Side-chain changes in a minibinder for a START-like domain protein

The target, a START-like domain-containing protein from Spirosomataceae: MTKHKFVTEFPFKTSPKVLFNYINSAGGLQQWFANHVSIDSDQNYIFEWDETLHKATHVSRPGKSARFDFLDADEGNSLEFKLILGELDGSTYLRISDTSDNDDDDELQDLWEGLISDLKDIVGG

The starting binder, 89 residues long: HITEEDIAKVVALVKEQLPPEQQKKAEAFAEKLRDALIDFIKENGGKVSTNMLFDEVEDQAYYNGFNTPNFSAKAAVAEAKKEFEEYLQ

The site lay mostly on the target's strands and was rich in basic residues. From the binder's helix 2, E43 formed a salt bridge with target K5. From helix 3, D55, E58 and D59 paired with target R61, while D55, E56 and D59 paired with K82. Binder Y62 rested on R61, and Y63 lay across V59, R67 and E80. All the structures and binding effects that follow came from computer prediction, and none from an experiment.

1. E58->Y in the binder weakened predicted binding. The glutamate had lain against target R61 and formed a salt bridge with it, whereas the variant could not be placed reliably on the target. Tyrosine can stack on arginine, but that probably could not replace the negative charge.

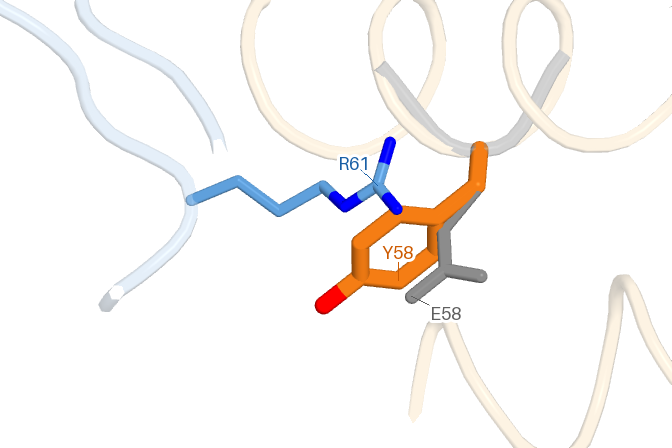
E58->Y near target R61, laid onto the earlier pose, with the old side chain gray, the new one orange and target residues blue. The close-ups each come from a single predicted structure, whose polar contacts are dashed; some don't hold up in repeat predictions, and the text doesn't count them.

2. We assessed D55->Y/E58->W, and the model put it far below the current lead, still the starting design. No dependable pose emerged. Both acids had paired with target R61, and D55 with K82 too, so bulky neutral rings presumably suited this basic patch poorly.

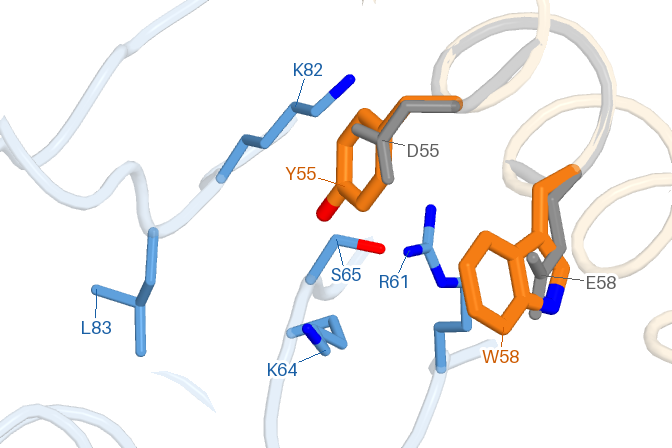
D55->Y/E58->W on the earlier pose, with target R61, K64 and K82.

3. Of the current lead and the N44->S variant, the better predicted binder was the variant. The asparagine in helix 2 had only grazed target R95, but the serine made a hydrogen bond to it. A short hydroxyl side chain apparently fitted well here, and we carried it forward.

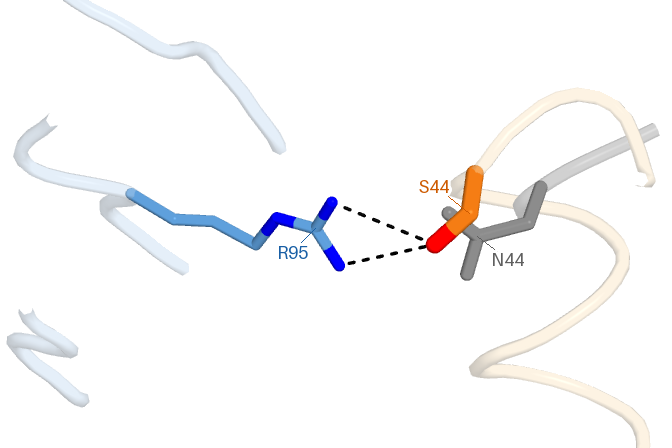
N44->S beside target R95.

4. The D59->T variant seemed, in the model, to bind more strongly than the current lead, and took its place. The aspartate had paired with target R61 and K82 and hydrogen-bonded to S65, but it also sat near the negative E80. Threonine traded all this for a hydrogen bond to R61. Nearby, binder Y62 gained contact with target P62 and Y63 with S60, while D55 lost its bridge to K82. Less repulsion and better seated tyrosines may have outweighed the lost salt bridges.

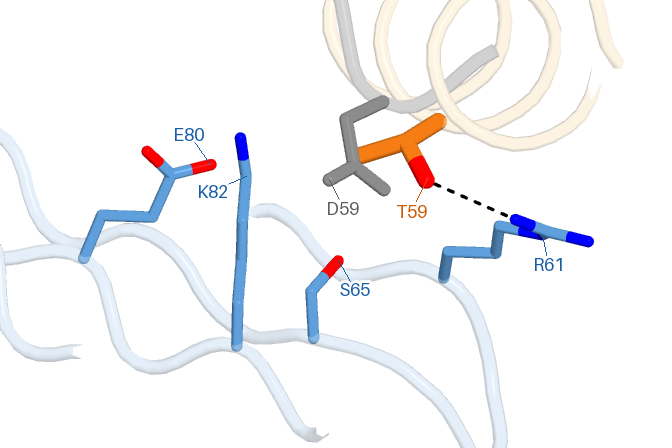
D59->T among target R61, S65, E80 and K82.

5. Introduced into the binder, E58->D severely compromised the predicted affinity and left the pose uncertain. Aspartate kept the charge but was one carbon shorter. Taken with the tyrosine result, this suggested that pairing with target R61 while lying against it took both charge and reach.

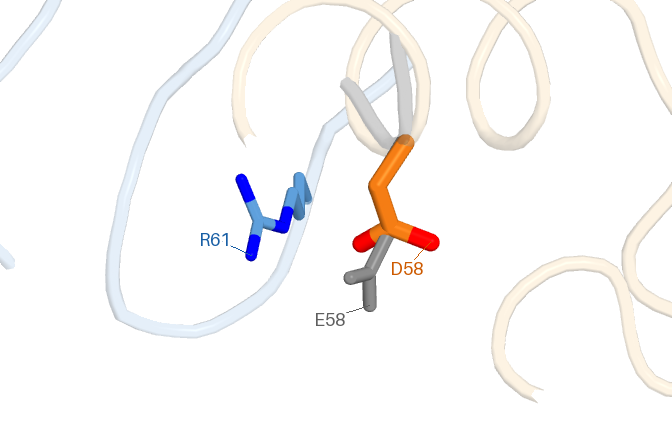
E58->D on the earlier pose, next to target R61.

6. D39->A/E43->K/Y63->L greatly weakened computed binding, and no convincing complex formed. D39 had only brushed target K5. E43 had paired with K5 and touched V7, so lysine brought a like charge there. Y63 had covered V59, S60, R67 and E80 and hydrogen-bonded to S65 and E80, bonds a leucine side chain cannot make. This variant could not separate the effects.

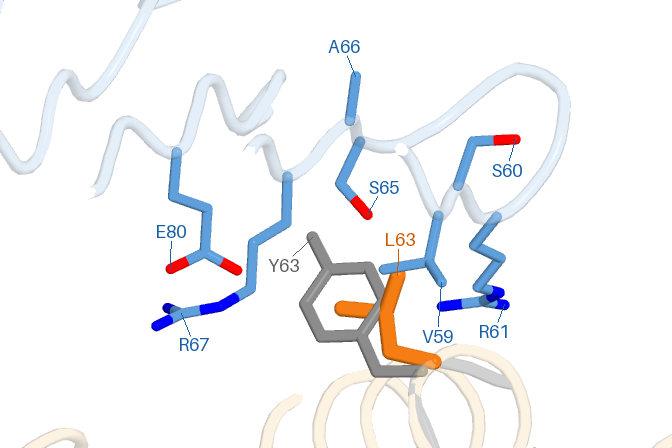
Y63->L on the earlier pose, with target V59, S60, S65, R67 and E80.

7. We assessed D55->E/Y62->M/Y63->H, which was predicted to underperform the current lead by a wide margin, with no trustworthy pose. D55 had held target R61 through a salt bridge and a backbone hydrogen bond, and Y62 had rested on R61 and P62. Replacing both tyrosines likely cost much of the packing surface, though the longer acid may have contributed.

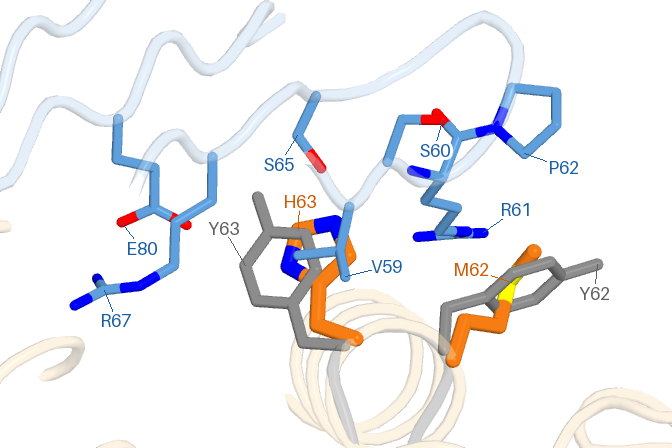
Y62->M and Y63->H on the earlier pose, with target R61, P62, S65, R67 and E80.

8. Between the current lead and E43->L/Y62->K/Y63->F, the model favored the lead by far, and could not settle the variant on the target. Leucine removed the charge facing target K5, lysine put a positive charge by R61, and phenylalanine lacked the hydroxyl for bonding to S65 and E80. Any of these could have mattered.

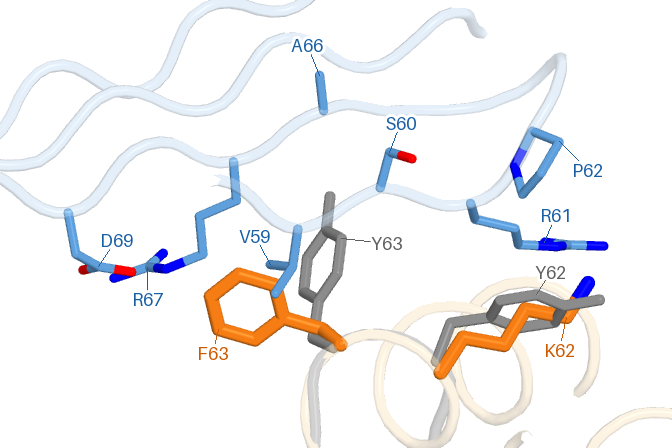
Y62->K and Y63->F on the earlier pose, with target V59, R61, P62 and R67.

9. It appeared that E56->A would bind far less strongly than the current lead, and its modelled placement was unreliable. E56 had formed a salt bridge with target K82. Since D55 and position 59 no longer did so, the mutation probably left that lysine without a binder partner.

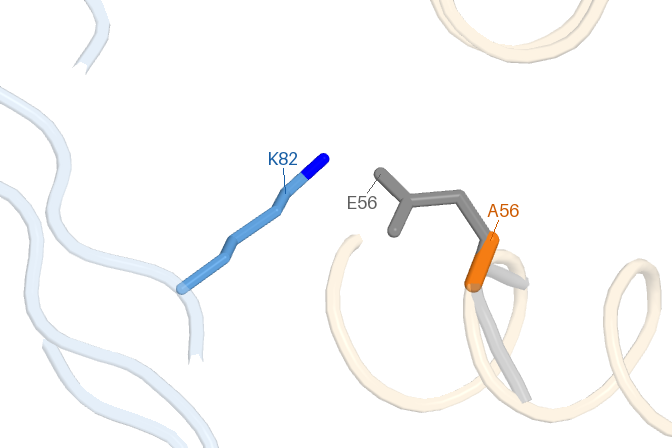
E56->A on the earlier pose, beside target K82.

10. On its own, E43->L gave a reduced predicted affinity. Leucine kept the contact with target V7 but lost the salt bridge to K5, which binder D39 took up instead. That replacement apparently did not make up for losing the acid at 43.

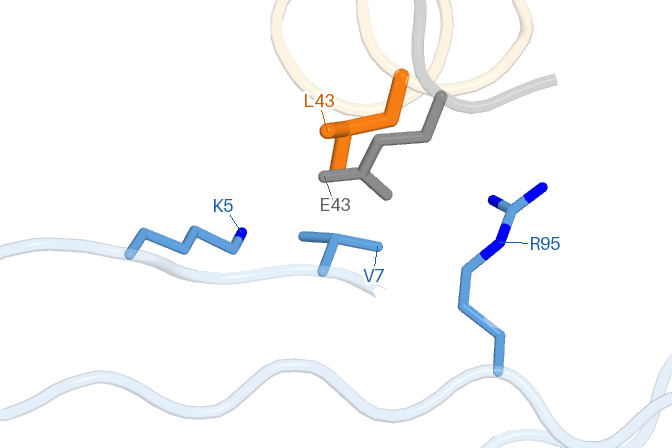
E43->L with target K5, V7 and R95.

11. Y63->L alone sharply weakened predicted binding and gave no credible pose. The tyrosine had spread over target V59, S60, R67 and E80 and hydrogen-bonded to S65 and E80. Leucine offered neither a flat ring nor a polar tip, and both may count on this partly polar surface. This mutation could by itself have accounted for the drop in variant 6.

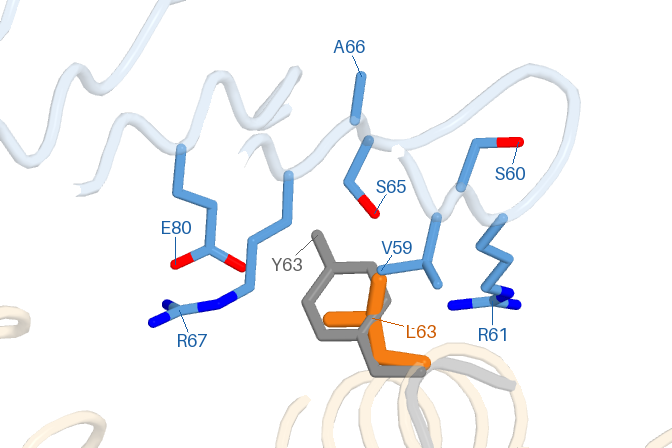
Y63->L on the earlier pose, facing target V59, S60, S65, R67 and E80.

12. We assessed S44->T/D55->E, and it underperformed the current lead in the prediction. Threonine made only glancing contact with target R95, where serine had hydrogen-bonded. E55 kept the salt bridge and backbone hydrogen bond to R61. The visible loss was thus at 44, although neither mutation was tested alone.

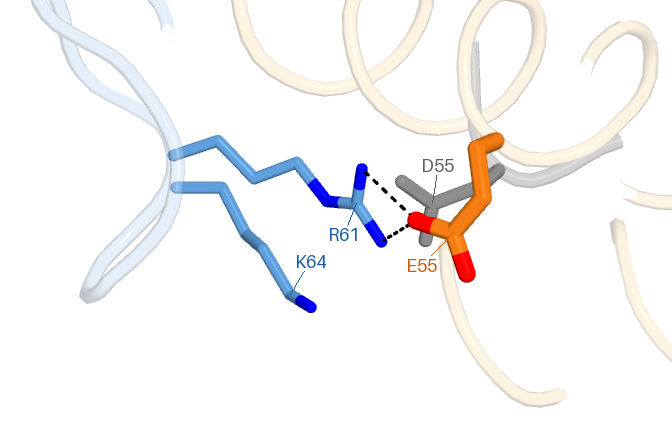
D55->E near target R61 and K64.

13. Of the current lead and F54->M/V57->A, the stronger computed binder was the variant, so both mutations were kept. Neither helix 3 position touched the target consistently, before or after. The contacts did not explain the gain, though a shift in the binder's own packing was one possibility.

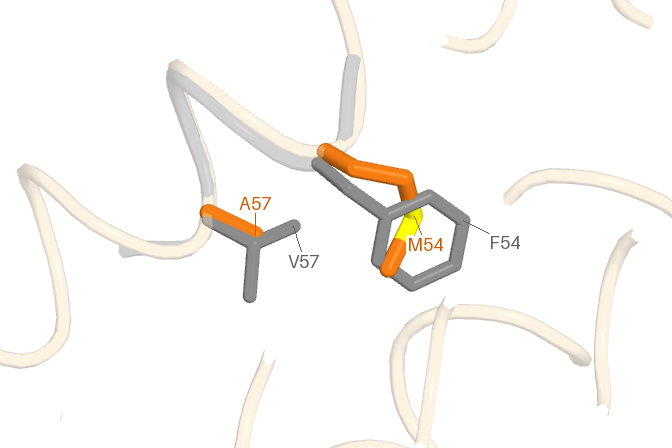
F54->M/V57->A, with no target residue close enough to be drawn.

14. The S44->N variant seemed likely, by the model, to bind much more weakly than the current lead. The restored asparagine hydrogen-bonded to target R95 just as serine had, so the contacts offered no explanation. The direction agreed with variant 3, suggesting that serine's small size mattered beyond the bond itself.

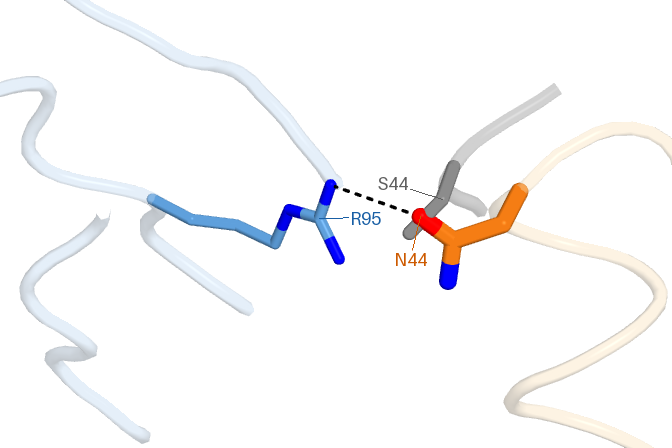
S44->N beside target R95.

15. Introduced together, H1->S/A28->E/E43->D improved the predicted affinity, and this became the current lead. Position 1, in a loop, and position 28, in helix 2, made no lasting target contact with either side chain. D43 kept the salt bridge to target K5 and let go of V7. The V7 contact therefore looked dispensable, but no single mutation could be credited.

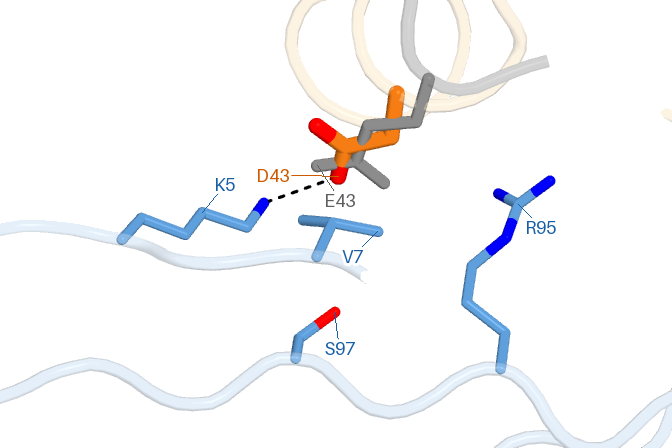
E43->D with target K5, V7 and R95.

16. D39->H/E58->S weakened modelled binding a great deal and left the binding mode in doubt. D39 had been at the fringe of target K5, while E58 had lain along R61 and paired with it. Serine had neither the charge nor the length for that, which fitted the earlier results at 58, though the histidine may also have cost something.

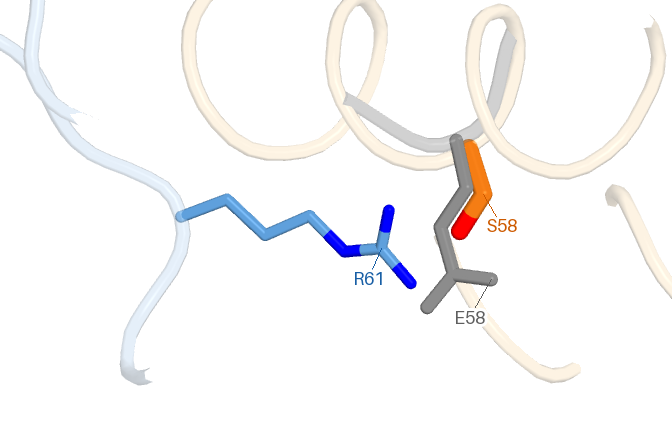
E58->S on the earlier pose, next to target R61.

17. We assessed D39->S/F40->Y, and it fell far short of the current lead in the prediction, without a reliable pose. D39 had only skimmed target K5, and F40 had only skimmed K82 and R95. Such light contacts did not explain so large a loss. The missing charge or the added hydroxyl might have been responsible.

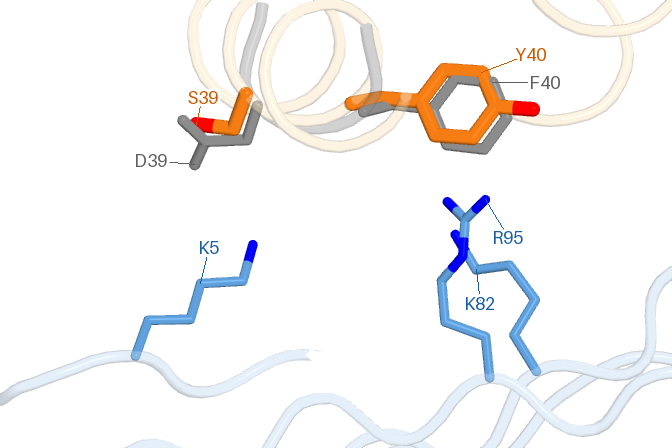
D39->S/F40->Y on the earlier pose, with target K5, K82 and R95.

The best design overall was variant 15, carrying H1->S/A28->E/E43->D/N44->S/F54->M/V57->A/D59->T. It was predicted to bind far better than the starting design, and its interface was modelled with confidence.

Its sequence: SITEEDIAKVVALVKEQLPPEQQKKAEEFAEKLRDALIDFIKDSGGKVSTNMLMDEAETQAYYNGFNTPNFSAKAAVAEAKKEFEEYLQ

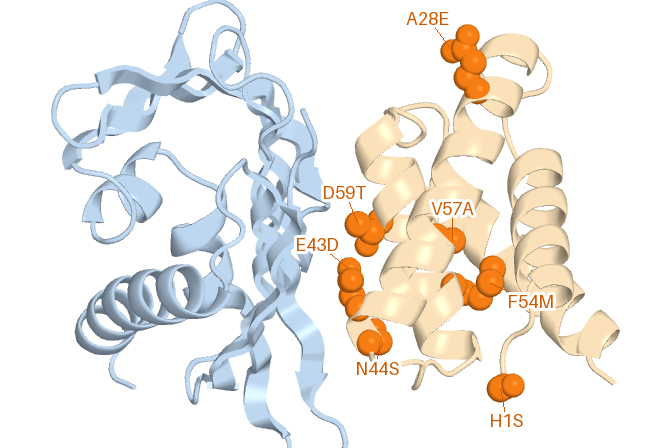
The final complex, with the target pale blue, the binder pale orange and the side chains that differ from the start as orange spheres.

So what did this target want? The predictions favored acids matched to its basic residues: an acid at binder position 43 for K5, glutamate at 56 for K82, and glutamate at 58 with D55 for R61. They favored a small serine at 44 for R95, and a neutral threonine at 59, where aspartate had crowded the target's E80. They also favored tyrosine at 63, packed over V59, S60 and R67 and bonded to S65 and E80. Y62 supplied packing on R61 and P62, although it, like D55, was never changed alone.

The predictions argued against removing the charge at 43, 56 or 58, shortening the glutamate at 58, enlarging the serine at 44, or putting leucine at 63. Changes at the lightly contacting positions 39 and 40 appeared only in combinations that fared poorly, so they called for caution too.